# Reading a Nanobody Interface on ArdA, Mutation by Mutation

The target is the antirestriction protein ArdA from Bacteroidales; the sequence shown may be one domain of it.

Target sequence: MQEMVLTSPKSAHKSMKEQFESVSSYIVDYLWDQPAIYCGTYKKYNEGSLFGAWLDLRTFDSYEEFIDVCKQLHADEEDPELMFQDYQCFPAEWYSESCMDEEVFDKIIAFIQMDDDKQKAFKAYVSATGDDSISDFEDSYEGEYDSEEDFATHIVNECYDLERMMGNLSYYFDYKAFARDLFISDYIFEDGYVFRR

Starting nanobody, with residues counted sequentially from the first: QVQLQESGGGLVQAGGSLRLSCAASGNIGFILSMGWYRQAPGKERELVAGISFSGRTKYADSVKGRFTISRDNAKNTVYLQMNSLKPEDTAVYYCAVYIQDLENPADVKEYWGQGTQVTVSS

Backbone model:
Amino acid sequence: MQEMVLTSPKSAHKSMKEQFESVSSYIVDYLWDQPAIYCGTYKKYNEGSLFGAWLDLRTFDSYEEFIDVCKQLHADEEDPELMFQDYQCFPAEWYSESCMDEEVFDKIIAFIQMDDDKQKAFKAYVSATGDDSISDFEDSYEGEYDSEEDFATHIVNECYDLERMMGNLSYYFDYKAFARDLFISDYIFEDGYVFRR
Amino acid sequence: QVQLQESGGGLVQAGGSLRLSCAASGNIGFILSMGWYRQAPGKERELVAGISFSGRTKYADSVKGRFTISRDNAKNTVYLQMNSLKPEDTAVYYCAVYIQDLENPADVKEYWGQGTQVTVSS
Repeated sequence: MQEMVLTSPKSAHKSMKEQFESVSSYIVDYLWDQPAIYCGTYKKYNEGSLFGAWLDLRTFDSYEEFIDVCKQLHADEEDPELMFQDYQCFPAEWYSESCMDEEVFDKIIAFIQMDDDKQKAFKAYVSATGDDSISDFEDSYEGEYDSEEDFATHIVNECYDLERMMGNLSYYFDYKAFARDLFISDYIFEDGYVFRR
Repeated sequence: QVQLQESGGGLVQAGGSLRLSCAASGNIGFILSMGWYRQAPGKERELVAGISFSGRTKYADSVKGRFTISRDNAKNTVYLQMNSLKPEDTAVYYCAVYIQDLENPADVKEYWGQGTQVTVSS
């Protein structure tokens, strides 16, 4: 009979604990740095609660799965207004407190699946062009080179046969001048990375 | 407040085994993960093994295949079974517990044990 007397804070905590546990396979482990975002709601924030979770962005296969997990975490709310209160290990330009649309989510997932070298190349691309399109980056990325002349040498070796075309005159080919022309019109060199204009 | 009770350290011959345990007590929120770090003389503290609430494990490369971490969520206790011990495993081992307070979860609270010495002799 004593259990009939009160709806208590323990009952509320147990429900939130169950919601938190229901998404536990998506929660960061805090043992290593991970691409992550903190998912709360505006309703809870306005009521003085910071209930939510750091979600490991590497655990999601789709935007629909991500949104479903956020709603499951906040299943006590019928239509939660999600509030992304913090983030880590992805570009700040893609973070928004108030929204995560599918286009932005897909950019984040594509970025975090890149290895370290490709992530550096993408950051160089954005720095050089102001464009953060993953598809534009991938379409234009030519690789990492020590210099513009090294890239020019690569182009010559892959696309031309100088000795066949010029014979002994190939000794006089001006790779530095060729590189300069390439990077004026056709290519961008940034931090050792080459992109097609 | 959260208190950690560590046990299981000591002196052991190379090739031997030890089992560390760490029990968390007090006003405990939700334990996200538990694990062990170690610090040898003259070296930085490093993660040895960790285990999440759901049972995901992570191991330092130097201990994979020799050490096994496990956790008893009902007892808020983490265990490290250390087999095939080497002199290189000699260090102070620290239990770490990462706790999310469900009412104030924006900052995960980190608790450390006082450390237990493990010494592996040749």

Every structure and every binding outcome below is computed by a model, not measured in a laboratory.

## 1. L102→A/P105→K

What happens when two CDR3 residues change together, L102→A and P105→K?

Result: the double mutant underperforms the starting design in silico, so the start remains the reference. In the reference, the binder's L102 sits against the target's F51, while P105 rests on Y38, L50 and F51. The model finds no reliable placement for either replacement. A likely reason is that a small alanine and a charged lysine both suit this largely hydrophobic patch less well.

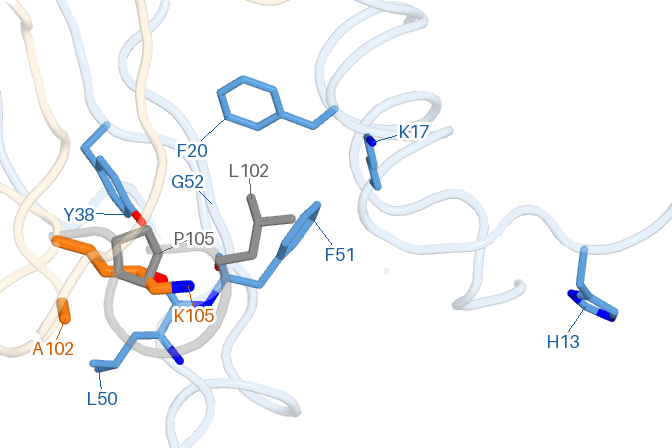
Close-up of L102→A/P105→K near target residues Y38, L50 and F51, with the old side chains gray, the new ones orange and the target's residues blue. Throughout, dashed lines are the polar contacts of just the one model drawn; the description keeps to bonds found in a majority of the models.

## 2. F53→Y/E103→P

Can F53→Y in CDR2 and E103→P in CDR3 improve the reference?

Result: the pair performs on a par with the reference in silico and is not carried forward. Binder F53 lies on the target's E21 and S24. Tyrosine keeps both contacts and adds a hydrogen bond to E21, as its polar hydroxyl allows. P103 now packs against L50, which E103 only grazed. These modelled gains don't translate into a better prediction, and the contacts don't say why.

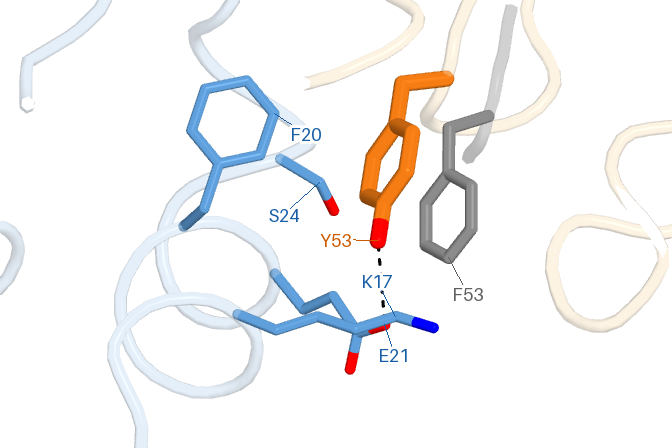
Close-up of F53→Y near target residues F20, E21 and S24.

## 3. S33→H/G50→L

What if two small residues grow, S33→H in CDR1 and G50→L in CDR2?

Result: in silico, this version falls behind, and the reference stands. S33 hydrogen-bonds to the backbone of the target's D29 and touches L31; G50 lies close to L31 with only slight contact. Neither new side chain is placed with confidence. Both are much bulkier than the originals, so crowding is a plausible cause, though the pair can't show which mutation matters more.

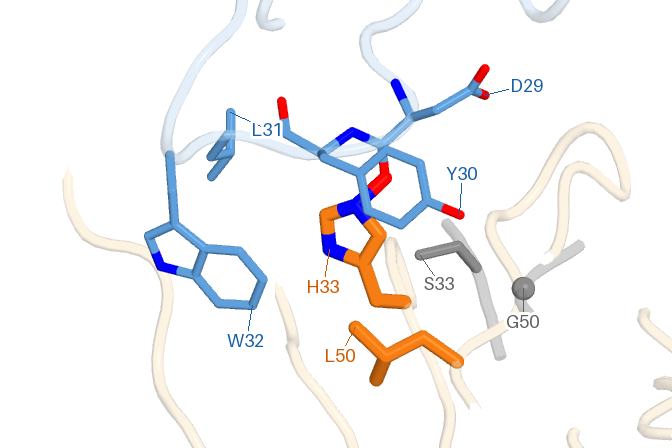
Close-up of S33→H/G50→L near target residues D29, Y30 and L31.

## 4. I28→N/F53→Y

F53→Y returns, now beside I28→N in CDR1. How does this pair fare?

Result: it outperforms the reference in silico and becomes the new reference. Position 28 has no steady contact with the target before or after. Y53 keeps E21 and S24, adds packing on F20 and hydrogen-bonds to E21. An aromatic ring with a polar hydroxyl plausibly suits this mixed surface, but the gain belongs to the pair: F53→Y brought no clear benefit alongside E103→P.

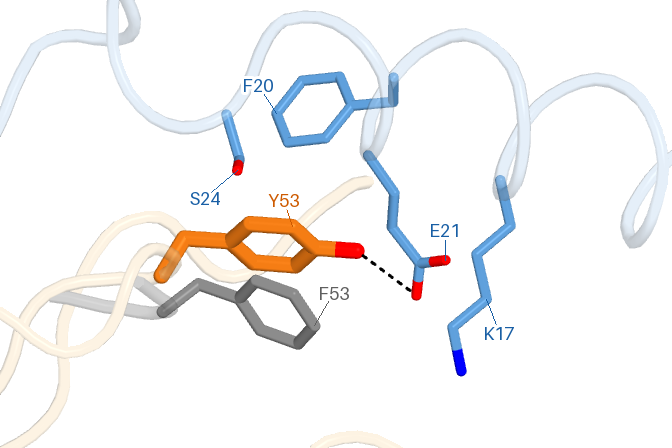
Close-up of F53→Y near target residues F20, E21 and S24.

## 5. S33→P/Y53→Q/Y98→Q/L102→Y

What do four mutations across all three CDRs do: S33→P, Y53→Q, Y98→Q and L102→Y?

Result: the variant underperforms by a wide margin in silico, and the reference is kept. At stake are S33's hydrogen bond to the D29 backbone, Y53's contacts with F20, E21 and S24, and Y98's packing on the target's Y30. L102 makes only light contact here. No replacement is confidently placed. Losing two aromatic side chains at once may contribute, but the four effects can't be separated.

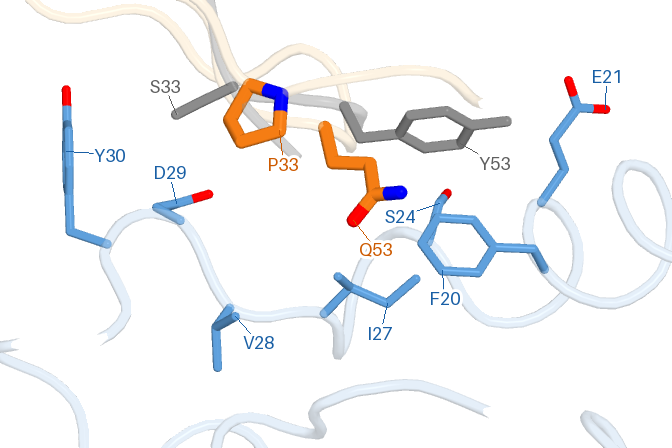
Close-up of S33→P/Y53→Q near target residues E21, S24 and D29, with the variant laid onto the earlier design's pose.

## 6. Q100→L

What does a single CDR3 mutation, Q100→L, change?

Result: very little; in silico it matches the reference, which stays in place. Q100 hydrogen-bonds to the backbone of the target's G52. L100 loses that bond but packs on F20. Elsewhere, F30 gains E21, L47 gains W32 and L102 gains K17, while Y53 loses S24 and P105 loses Y38. Leucine's hydrophobic contact with F20 may offset the missing hydrogen bond.

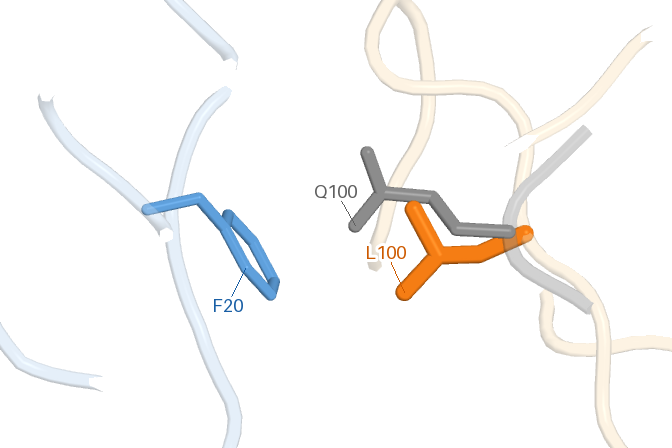
Close-up of Q100→L near target residue F20, with the old binder laid onto the new pose.

## 7. S33→P/Y53→G/S54→R/Y98→M

Can the binder take S33→P in CDR1, Y53→G/S54→R in CDR2 and Y98→M in CDR3?

Result: the prediction worsens, leaving the reference unchanged. The old residues include S33, bonded to the D29 backbone; Y53, on F20, E21 and S24; S54, touching S24; and Y98, against Y30. None of the new ones has a trustworthy position. Glycine has no side chain with which to replace Y53's contacts, a probable part of the loss, but the other three mutations may share it.

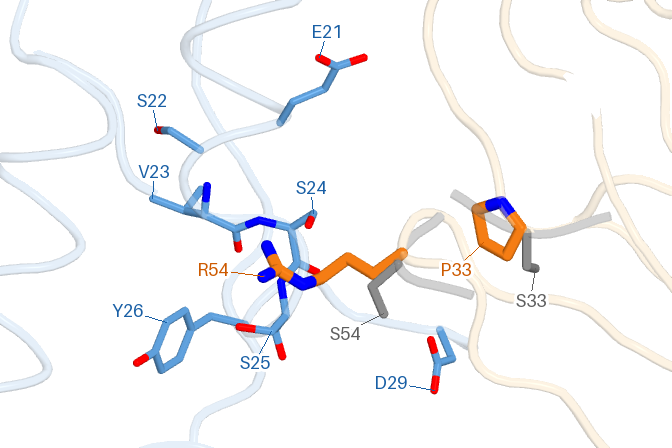
Close-up of S33→P/S54→R near target residues E21, S24, S25 and D29, with the variant laid onto the earlier design's pose.

## 8. F30→N/Y98→F

What follows from F30→N in CDR1 together with Y98→F in CDR3?

Result: this pair falls far short of the reference in silico and is dropped. F30 packs against four target residues, M16, K17, F20 and F51, while Y98 covers Y30. The model settles on no dependable pose for N30 or F98. Asparagine is smaller and polar, so it probably can't replace phenylalanine's broad hydrophobic contact. How much Y98→F adds to the damage is unresolved.

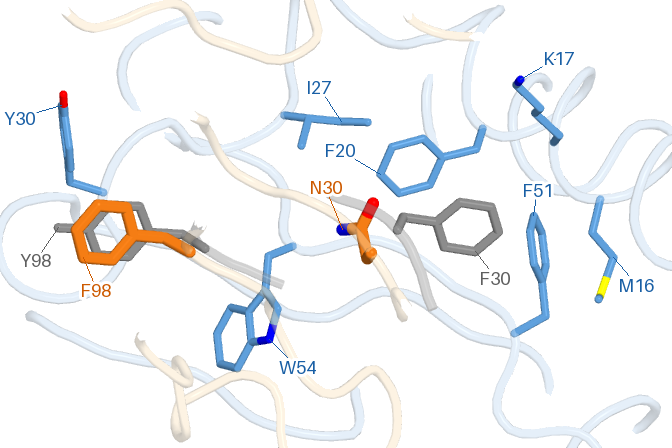
Close-up of F30→N/Y98→F near target residues K17, F20, Y30 and F51, with the variant laid onto the earlier design's pose.

## 9. A106→R

What does one larger, charged residue do in CDR3, with A106→R?

Result: it outperforms the reference in silico and takes its place. A106 only brushes the target's W54 and D86. R106 packs on Y38 and Q85, and its own backbone hydrogen-bonds to W54. Because this mutation stands alone, the predicted gain can be assigned to it. Arginine's longer side chain likely helps by reaching target surface that alanine can't.

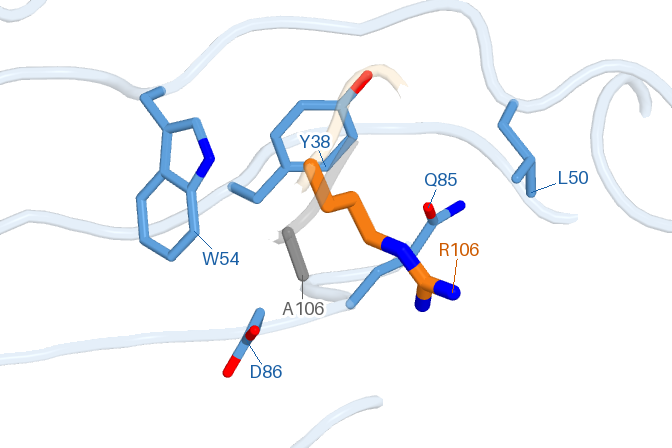
Close-up of A106→R near target residues Y38, W54, Q85 and D86.

## 10. G50→E/Q100→E

Does the site accept two acidic residues, G50→E in CDR2 and Q100→E in CDR3?

Result: in silico the double mutant does worse, so the reference holds. E50 gains contact with the target's L31, and S52 gains a hydrogen bond to D29. Against that, E100 loses Q100's bond to the G52 backbone and keeps only loose contacts, including F20. L32 also leaves F20, and S33 stops packing on D29. Added negative charge is probably unwelcome on a surface that already carries E21, D29, D56 and D86.

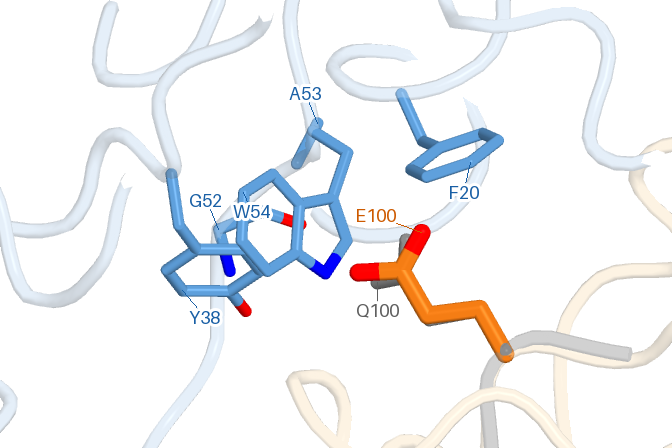
Close-up of Q100→E near target residues F20, Y38, G52 and W54.

## 11. S33→D/Y98→F/L102→M/P105→I

How does the reference respond to S33→D in CDR1 and Y98→F/L102→M/P105→I in CDR3?

Result: it is weakened, according to the prediction, and the mutations are not kept. There are gains: M102 packs on F51, I105 touches Y38, L50 and Q85, and R106 forms a salt bridge with D86. But F98 loses steady contact with Y30, Q100 loses its bond to the G52 backbone, and R106 loses Y38 and its backbone bond to W54. D33 bonds to the Y30 backbone, yet places a negative charge near the target's D29, a likely source of repulsion.

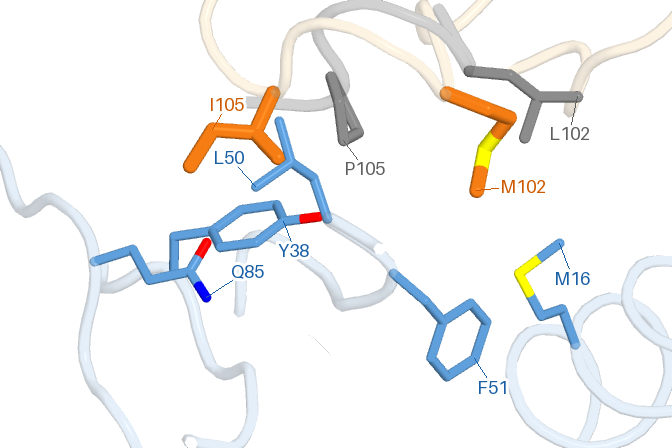
Close-up of L102→M/P105→I near target residues Y38, L50, F51 and Q85.

## 12. N104→Y/V108→I

What do two CDR3 mutations, N104→Y and V108→I, bring?

Result: together they outperform the reference in silico and form the new one. Position 104 has no steady target contact either way. V108 only skims W54, whereas I108 packs on both Y30 and W54; S54 also picks up S25. Isoleucine's slightly larger hydrophobic side chain plausibly suits these two aromatic residues, although the pair doesn't isolate its effect.

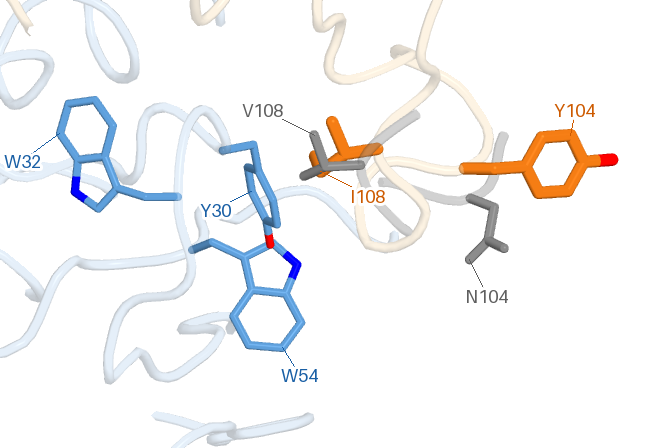
Close-up of N104→Y/V108→I near target residues Y30 and W54.

## 13. S52→A/E103→G/Y104→R/P105→G

What if CDR2 takes S52→A while CDR3 takes E103→G/Y104→R/P105→G?

Result: this combination is predicted to be better than the reference and replaces it. G103 and G105 form backbone hydrogen bonds, to L50 and Y38 respectively. A52 and R104 make only marginal contact. Q100 gains a hydrogen bond to Y38, and L102 gains K17 and F20, while R56 loses its salt bridge with D56. Glycine's small size may let the loop's backbone come close, but no single mutation earns the credit.

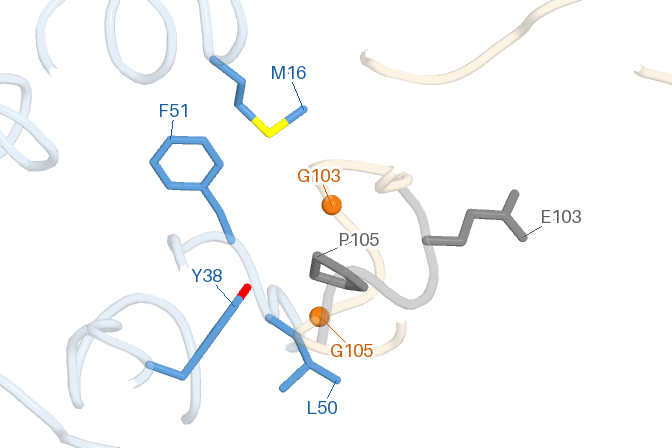
Close-up of E103→G/P105→G near target residues Y38, L50 and F51.

## 14. L32→I/S54→A

Do L32→I in CDR1 and S54→A in CDR2 shift the balance?

Result: no clear change appears in silico, and the reference is retained. L32 packs on F20 and Y30; I32 keeps F20 but exchanges Y30 for I27. A54 touches S24 as well as S25, while S33 loses L31. Leucine and isoleucine are similar in size and hydrophobicity, which fits the even outcome.

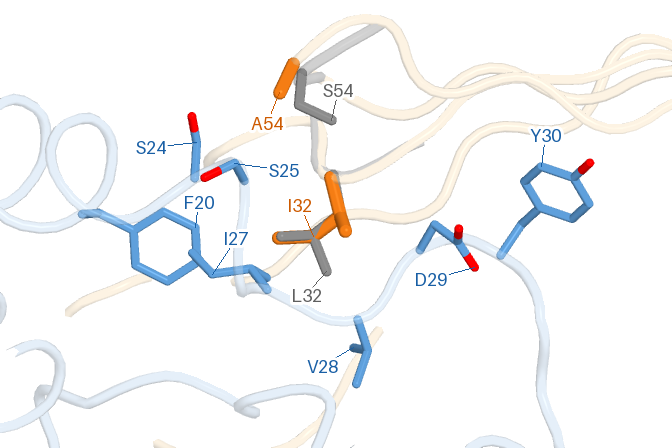
Close-up of L32→I/S54→A near target residues F20, S25, I27 and Y30.

## 15. L32→I/R104→Y

And if L32→I is paired instead with R104→Y in CDR3?

Result: the variant again runs level with the reference in silico, which therefore stays. I32 makes the same exchange of Y30 for I27. Y104, like R104, only grazes L50. R106 shifts onto Q85 and loses W54 and D86, including its salt bridge with D86. The contacts alone don't explain why that loss costs so little.

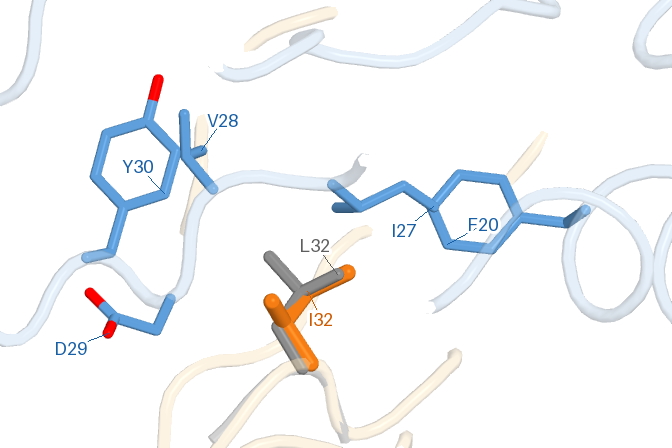
Close-up of L32→I near target residues F20, I27 and Y30.

## The best design

The overall best is the design from round 13, which far outperforms the starting nanobody in silico.

Final nanobody: QVQLQESGGGLVQAGGSLRLSCAASGNNGFILSMGWYRQAPGKERELVAGIAYSGRTKYADSVKGRFTISRDNAKNTVYLQMNSLKPEDTAVYYCAVYIQDLGRGRDIKEYWGQGTQVTVSS

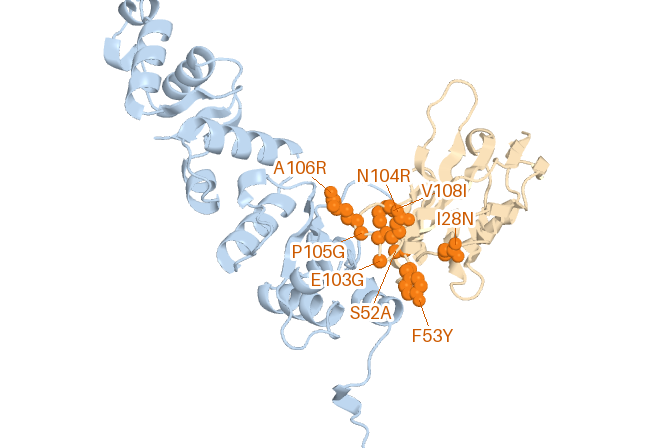
The whole final complex, with the target pale blue, the binder pale orange and the side chains that differ from the start shown as orange spheres.

## What this target wants from a binder

The predictions favor hydrophobic and aromatic contacts, supported by hydrogen bonds and well-placed positive charge. F30 and L102 cover the K17, F20 and F51 region. Replacing F30 with asparagine coincides with a large predicted loss, and alanine, tyrosine and methionine at 102 all appear in losing combinations. At 32, leucine and isoleucine both serve.

Tyrosine is the safer choice at 98, facing Y30, and an aromatic residue is favored at 53, near E21 and S24. Serine at 33 is worth keeping for its bond to the D29 backbone: histidine, proline and aspartate all occur in weaker variants, though never alone.

The clearest single lesson is arginine at 106, near W54 and D86. Isoleucine at 108 and glycines at 103 and 105 belong to winning combinations, so their separate worth is unproven. Position 100 tolerates leucine as well as glutamine, so its hydrogen bonds look helpful rather than essential.

The main things to avoid are added negative charge, as in the variants with aspartate at 33 or glutamates at 50 and 100, and bulk at 50, where glycine is the safer choice. R56 and K58 also contact the target in the final model, but neither was varied, so their importance remains open.